# Designing a minibinder for a Klugiella SRPBCC protein

The target is an SRPBCC domain-containing protein from Klugiella sp. YN-L-19.

Target sequence: MTVTAFDKDVDSLTLTFVVELPIGMERAWQFWADPRTLERWWGPPSWPATVTQHDFVPGGSTRYFMTGPDGDTSHGWWTITELEPPRLLAFEDGFSDVDGTPIAEMPTTRARVTFEPLEAGTRMTIASTCASREQFDQLIHMGVEEGMTQALSQLDALIDEEVAREE

Starting binder: SSILAALAGAFQNGRFPFVALSIVYRKSKGMSPEEREKFFEEARELFEKFGKEFEEMLEKIVEKVEKQ

Predicted structure:
């Protein structure tokens, strides 16, 4: 995979990653649709994710947690807001308590993921819209570009498996 | 402080304060009032490095936990 662009749009409070994948759209779609695949990349390498619920339908819920090196956990949730397989996924995400209850004091983001065919692969675009200018500035200052790039780099092992399987 | 070390290792120099906030929330709920006060003091010291906006978010978490 190659991250070809990172765009910061202050007017819409949107951070956008453009990614080129050397696989077809149906395979790229499974990086998000299959919970056993999603958990292999949706957390940073040192905080691996475990997806415990993934109702991958409009209005469906996702629940997951990330486990740190000392066994501490950080819990997250999605609500799927739009789904047009294999070209469009939209969801809201946030942090939760252990039981999946949202932590109201923490902000959420709205993600929109689109897939377009290329001559030799797929362009995957991940647009994350913040709830406030403060959150937008915080994510940029905390290094969201580096953090998201690290997460996306974990797709390379998944891509290698897909390429080997198609041979 | 052990939480601080784990976060620093996870996100290269502690650069993911949202995870830190969620950890502070979850762990403080299981503490006695005396343990919480010491824990929150340590968390405030860490969050000075993250900036004012995160300090304000931490205080909202502290207020929520103390009302429970």
């Amino acid at each position: 995979m190659t991250v070809t662009a990172f765009d910061k749009d202050v007017d819409s409070l949107t951070l956008t990653f453009v990614v080129e994948l050397p696989i077809g759209m149906e395979r790229a779609w499974q990086f998000w649709a299959d919970p056993r695949t999603l958990e292999r990349w949706w957390g940073p390498p040192s905080w691996p994710a475990t997806v415990t619920q993934h109702d991958f339908v409009p209005g469906g819920s996702t629940r997951y947690f990330m486990t740190g090196p000392d066994g501490d956990t950080s819990h997250g949730w999605w609500t799927i807001t739009e789904l047009e397989p294999p070209r469009l996924l939209a969801f809201e995400d946030g942090f939760s308590d252990v039981d999946g209850t949202p932590i109201a004091e923490m902000p959420t983001t709205r993600a929109r993921v689109t897939f377009e065919p290329l001559e030799a692969g797929t362009r995957m675009t991940i647009a994350s819209t913040c709830a406030s200018r403060e959150q937008f500035d915080q994510l940029i200052h905390m290094g969201v570009e580096e953090g998201m790039t690290q997460a996306l780099s974990q797709l390379d092992a998944l891509i290698d498996e897909e390429v080997a399987r198609e041979e | 402080s052990s939480i601080l070390a784990a976060l620093a290792g996870a996100f290269q120099n502690g650069r993911f304060p949202f995870v830190a906030l969620s950890i502070v929330y979850r762990k403080s709920k299981g503490m006695s009032p005396e343990e919480r006060e010491k824990f929150f003091e340590e968390a405030r010291e860490l969050f000075e490095k993250f900036g004012k906006e995160f300090e304000e978010m931490l205080e909202k978490i502290v207020e929520k936990v103390e009302k429970q």

All structures and binding effects here are computed predictions, which only experiments could confirm.

## The second and fourth helices

What happens with tyrosine in place of Leu21 and histidine in place of Lys27, both on the binder's second helix? The pair is computed to be strongly unfavorable. In the starting design, Leu21 rests against target Met106 and Lys27 forms a salt bridge with target Asp72. The mutant cannot be placed reliably, perhaps because tyrosine is too bulky or the shorter, mostly neutral histidine gives up the charge pairing.

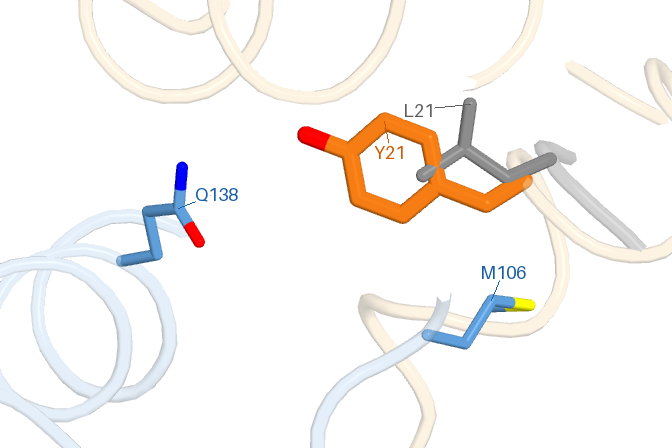
Tyrosine in place of Leu21 near target Met106 and Gln138, with the old side chain gray, the new one orange and target residues blue. The close-ups each come from a single predicted structure, whose polar contacts are dashed; the text follows the consensus of the predictions, so the two can differ.

Returning to the start, how does valine in place of Ser22 fare, with isoleucine in place of Lys64 on the fourth helix? These mutations are computed to be unfavorable. Ser22 hydrogen-bonds to target Ser74, and Lys64 pairs with target Glu105. Neither hydrocarbon replacement can make such bonds, which may explain why no dependable pose emerges.

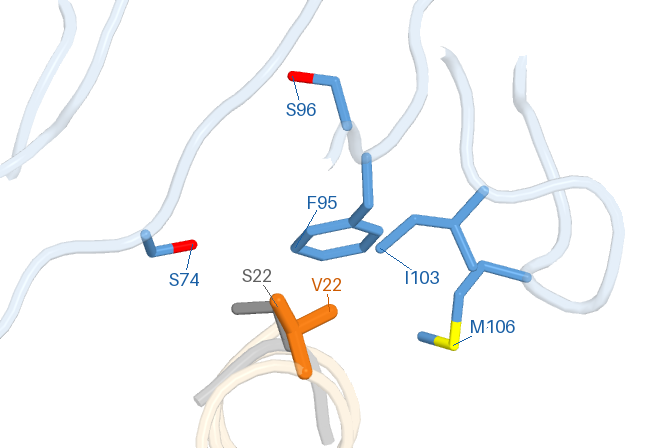
Valine in place of Ser22, with target Ser74, Phe95 and Met106.

What about methionine in place of Tyr25 and histidine in place of Lys60? The computed effect is unfavorable. Tyr25 lies against target Asp97 and Ile103, and Lys60 against target Glu105. The new pose is uncertain, but both a broad ring and a positive charge beside an acid are gone.

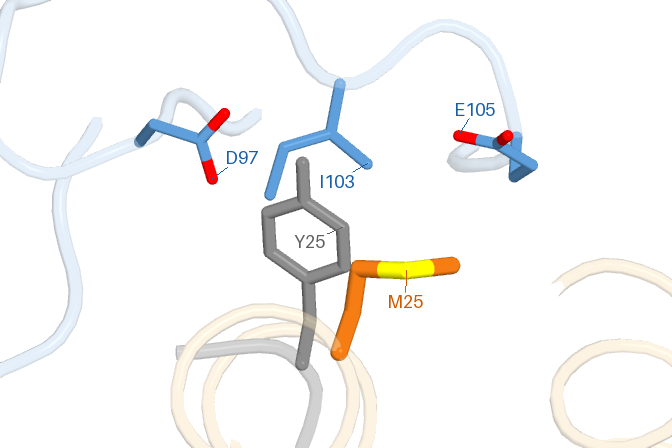
Methionine in place of Tyr25, with target Asp97, Ile103 and Glu105.

How does the binder respond to threonine in place of Phe18 and glutamate in place of Phe54? This round is computed to be unfavorable. Phe18 sits among target Phe95, Pro107 and Leu139, while Phe54 leans on target Gln138. No credible pose remains, and a small polar residue would probably cover that greasy patch poorly.

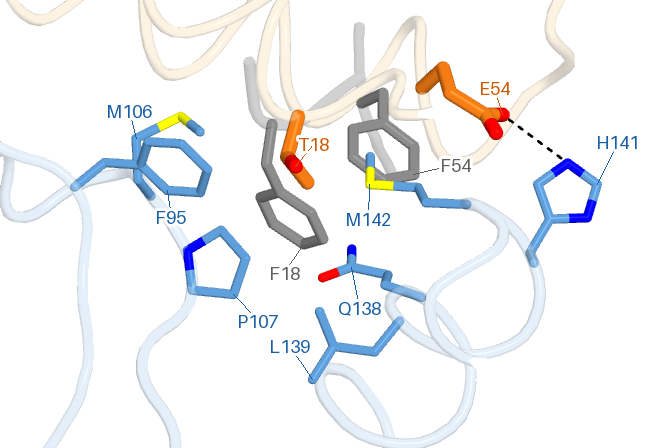
Threonine in place of Phe18 and glutamate in place of Phe54, with target Phe95, Pro107, Gln138 and Leu139.

And if the charges are reversed, with aspartate in place of Lys27 and arginine in place of Glu53? The combination is computed to be highly unfavorable. Arginine could relieve the repulsion between Glu53 and target Glu134, but aspartate could create a new one with target Asp72. With the pose unresolved, neither effect can be checked.

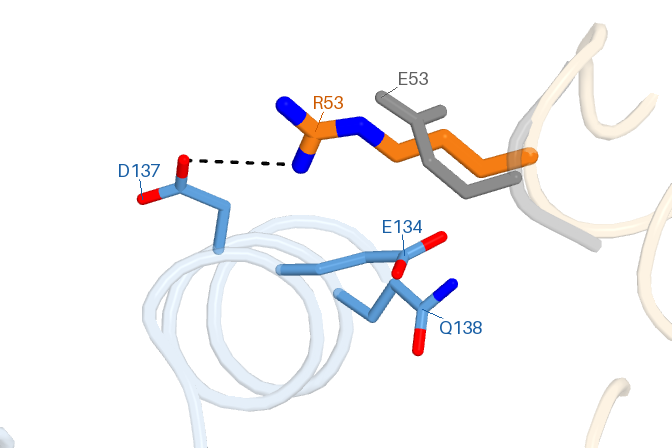
Arginine in place of Glu53, with target Glu134, Asp137 and Gln138.

## The hydrophobic face and its borders

Does methionine in place of Val19, with leucine in place of Phe54, make a difference? The pair is computed to be about neutral, so the starting design stays. Met19 keeps valine's contacts with target Trp47 and Phe95 and reaches target Met66 and Ser74, while position 54 moves from target Gln138 to Met142. The binder shifts, and its Arg26 loses a salt bridge to target Asp72, so gains and losses may cancel.

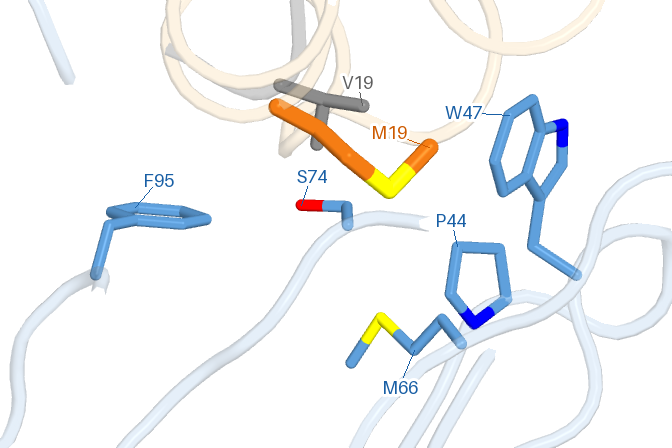
Methionine in place of Val19, with target Trp47, Met66, Ser74 and Phe95.

What follows from histidine in place of Ile3, on the first helix, and asparagine in place of Phe18? They are computed to be unfavorable, leaving no trustworthy pose. Ile3 only grazes target Asp72, so the likelier cause is another polar residue facing the hydrophobic patch around target Phe95.

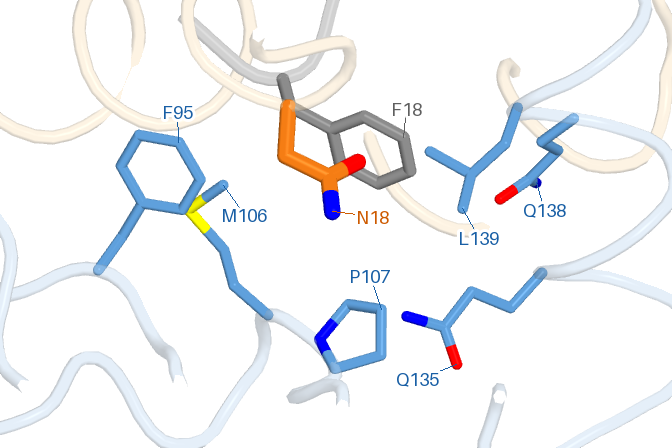
Asparagine in place of Phe18, with target Phe95, Pro107 and Leu139.

What of phenylalanine in place of both Tyr25 and Arg26, with tyrosine in place of Phe54? This set is computed to be unfavorable. Phenylalanine cannot reproduce Arg26's salt bridge to target Asp72 or its hydrogen bond to the backbone of target Thr73. A hydroxyl also disappears beside target Asp97 and another is added at position 54, but the uncertain pose leaves the cause open.

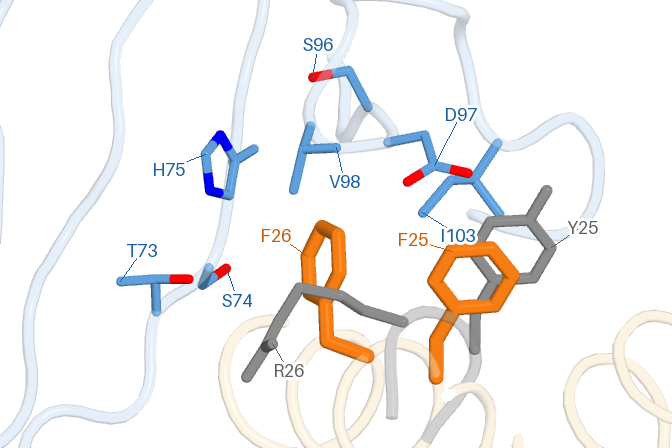
Phenylalanine in place of Arg26 and Tyr25, with target Thr73, Asp97, Val98 and Ile103.

How do leucine in place of Phe11 and phenylalanine in place of Glu53 work out? Together they are computed to be strongly favorable, giving a new best design so far. Phe53 removes the like-charge pairing with target Glu134 and lies along that residue, Gln135 and Gln138. Leu11 gives up the old ring's contacts with target Pro44 and Trp47 and just brushes Met142. Position 53 offers the easier explanation, though this round cannot separate them.

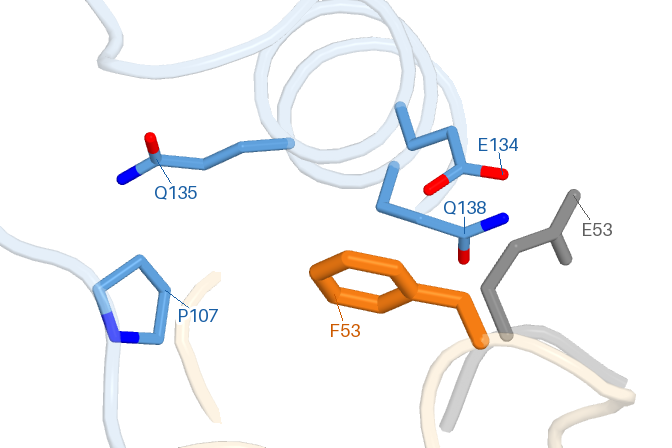
Phenylalanine in place of Glu53, with target Glu134, Gln135 and Gln138.

## The first helix and neighboring surfaces

Building on that design, what comes of tyrosine in place of Phe16, in the loop before the second helix, and valine in place of Ile23? The result is computed to be favorable, and both mutations are kept. Phe16 had no stable partner, whereas Tyr16 settles against target Pro44 and Trp47. The smaller Val23 still meets Trp47 and adds target Asp72. The binder also repositions, bringing its Ile3 to target Trp42 and its Leu4 to target Ser128 and Leu139.

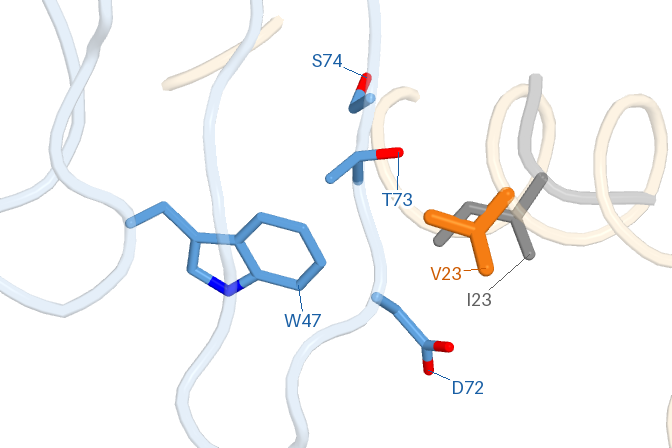
Valine in place of Ile23, with target Trp47 and Asp72.

How do lysine in place of Ser1, tyrosine in place of Ser2 and serine in place of Lys27 compare? Against the best design so far, they are computed to be very unfavorable. Ser1 hydrogen-bonded to target Tyr64 and Gly94, and Ser2 to target Asp93, but their larger replacements find no lasting contact. Ser27, short and uncharged, loses the Asp72 salt bridge, and the new Ile3 and Leu4 contacts vanish.

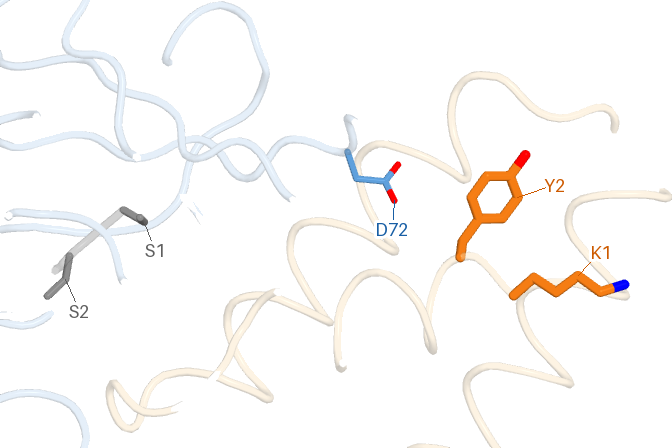
Lysine in place of Ser1 and tyrosine in place of Ser2, with the old binder overlaid on the new pose and target Asp72 drawn.

What if two earlier residues return, phenylalanine in place of Leu11 and isoleucine in place of Val23? The reversal is computed to be unfavorable. Leu11 had come to rest on target Gly143 and Glu146, whereas Phe11 finds no steady partner. Ile23 touches the same residues as valine, but Ile3 and Leu4 lose their hold. The smaller side chains may suit this arrangement better.

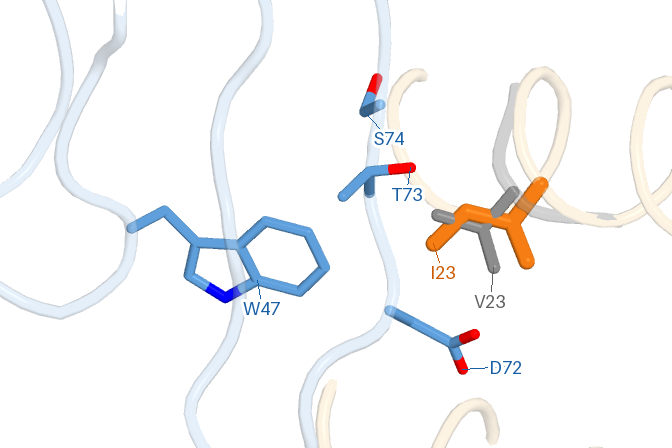
Isoleucine in place of Val23, with target Trp47 and Asp72.

What is the effect of leucine in place of Ala10, alanine in place of Pro17 and glutamate in place of Phe53? It is computed to be roughly neutral, and none is kept. Position 10 leaves target Met142 and Glu146 for Pro44 and Trp47, while Ala17 stays on Met142. In the shifted pose, Glu53 hydrogen-bonds to target His141 and no longer contacts Glu134, suggesting that an acid is tolerable here when it avoids that charge.

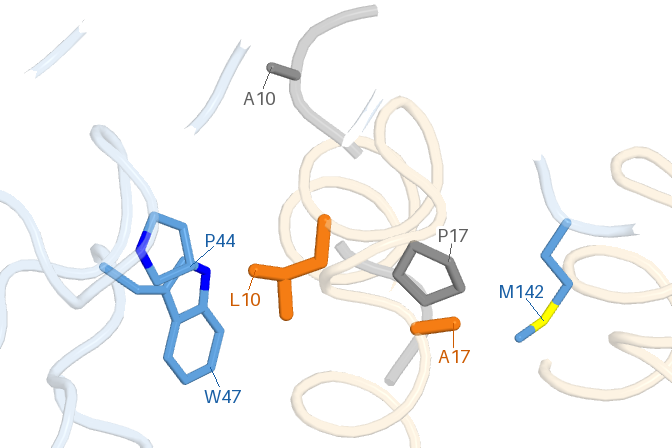
Leucine in place of Ala10 and alanine in place of Pro17, with the old binder overlaid on the new pose and target Pro44, Trp47 and Met142 drawn.

## Around target Met142 and Asp72

How does arginine in place of Lys27 fare alongside glutamine in place of Phe54? The pair is computed to be unfavorable. Arginine preserves the salt bridge to target Asp72, but Gln54 keeps target Gln138 while losing Met142. That lost hydrophobic packing may matter, as may a shift that breaks the Ile3 and Leu4 contacts.

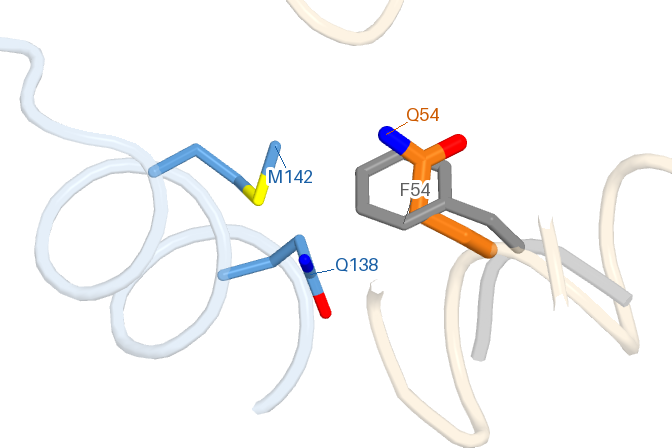
Glutamine in place of Phe54, with target Gln138 and Met142.

What about valine in place of Ala8, with leucine in place of Phe50 on the third helix? This round is computed to be unfavorable. Ala8 touched target Leu139 and Phe50 skimmed target Met142, yet neither replacement holds a contact. Branched valine may fit poorly where alanine sat, and the first helix again loses its Ile3 and Leu4 contacts.

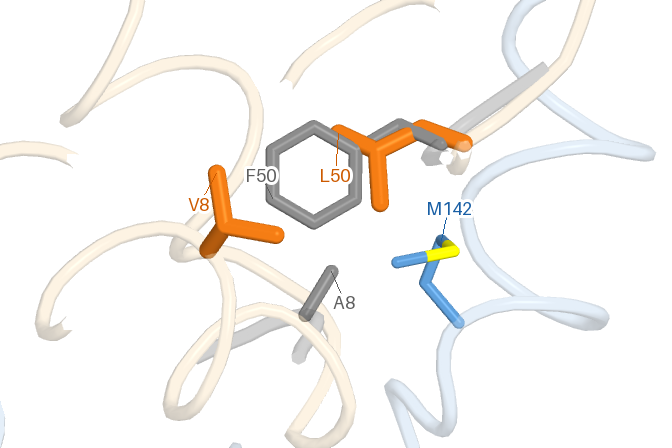
Valine in place of Ala8 and leucine in place of Phe50, with the old binder overlaid on the new pose and target Met142 drawn.

What happens with glutamine in place of Leu21 and aspartate in place of Phe50? The computed outcome is severely unfavorable, with no reliable pose. Both put polar groups where hydrophobic ones adjoined target Met106 and Met142. Since Phe50 hardly touches the target, its replacement might also disturb the binder's own fold.

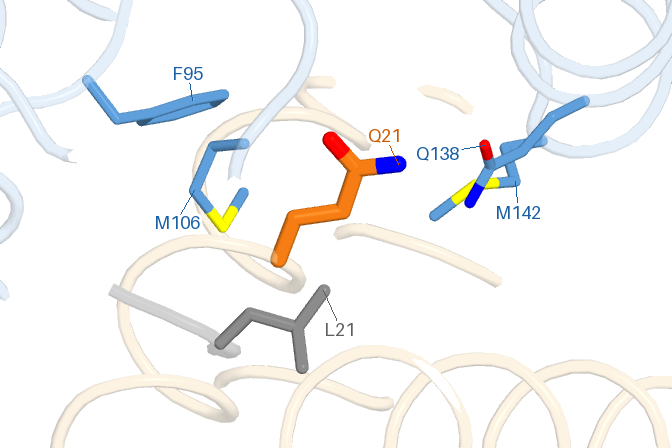
Glutamine in place of Leu21, with target Phe95, Met106 and Met142.

And what of leucine in place of Ala10, histidine in place of Arg26 and arginine in place of Met57? The trio is computed to be strongly favorable and is adopted. Leu10 covers target Trp47. His26 trades arginine's bonds to target Asp72 and Thr73 for packing on Ser74, His75 and Asp97, plus a hydrogen bond to the Ser96 backbone. Arg57 gives up methionine's contacts with target Met106 and Pro107 and only skirts Glu134. As the pose shifts, the earlier Ile3 and Leu4 contacts go, and binder Arg15 meets target Gly147 and Met148. Leu10 also appeared in a neutral round, so it does not guarantee this gain.

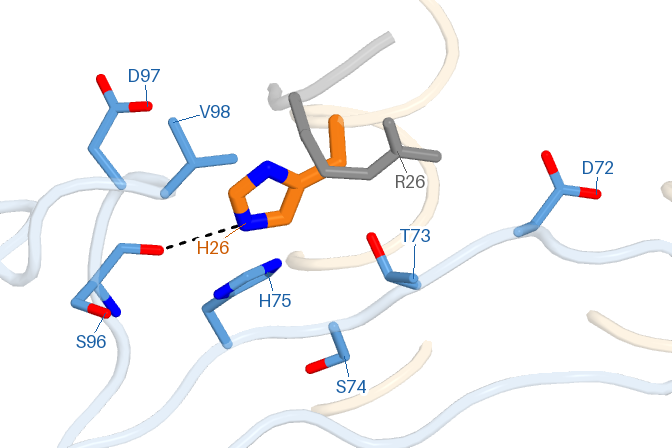
Histidine in place of Arg26, with target Asp72, Ser74, His75, Ser96 and Asp97.

## What the target asks of a binder

That round gives the overall best design, computed to be far more favorable than the start, with a confidently modelled interface. It carries Leu10, Leu11, Tyr16, Val23, His26, Phe53 and Arg57.

Final binder: SSILAALAGLLQNGRYPFVALSVVYHKSKGMSPEEREKFFEEARELFEKFGKFFEERLEKIVEKVEKQ

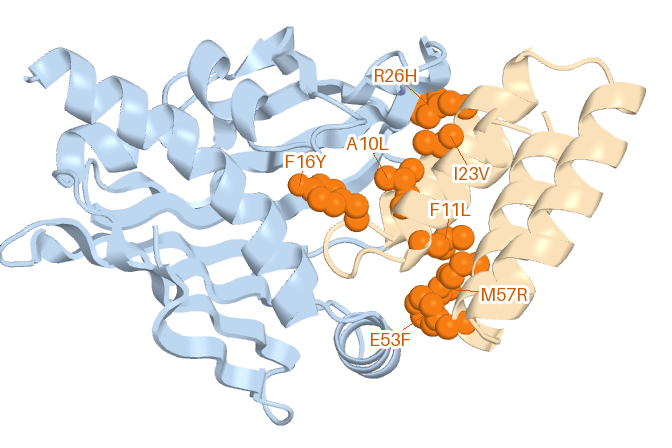
The final complex, with the target pale blue, the binder pale orange and side chains that differ from the start as orange spheres.

Because mutations always came in groups, preferences at single positions remain inferences. The predictions favor a hydrophobic center, with binder Phe18 and Val19 on target Phe95, Leu21 on target Met106, and Leu10 and Val23 on target Trp47. Around it they favor rings: binder Tyr16 by target Pro44, Tyr25 and His26 by target Asp97, and Phe53 and Phe54 along target Gln138.

At the polar border, they favor binder Ser22 hydrogen-bonding to target Ser74, and lysines at 27, 29 and 64 pairing with target Asp72, Asp97 and Glu105, respectively. They argue against polar replacements at binder positions 18, 21, 50 and 54, against removing the positive charge at 27, and against holding an acid close to target Glu134.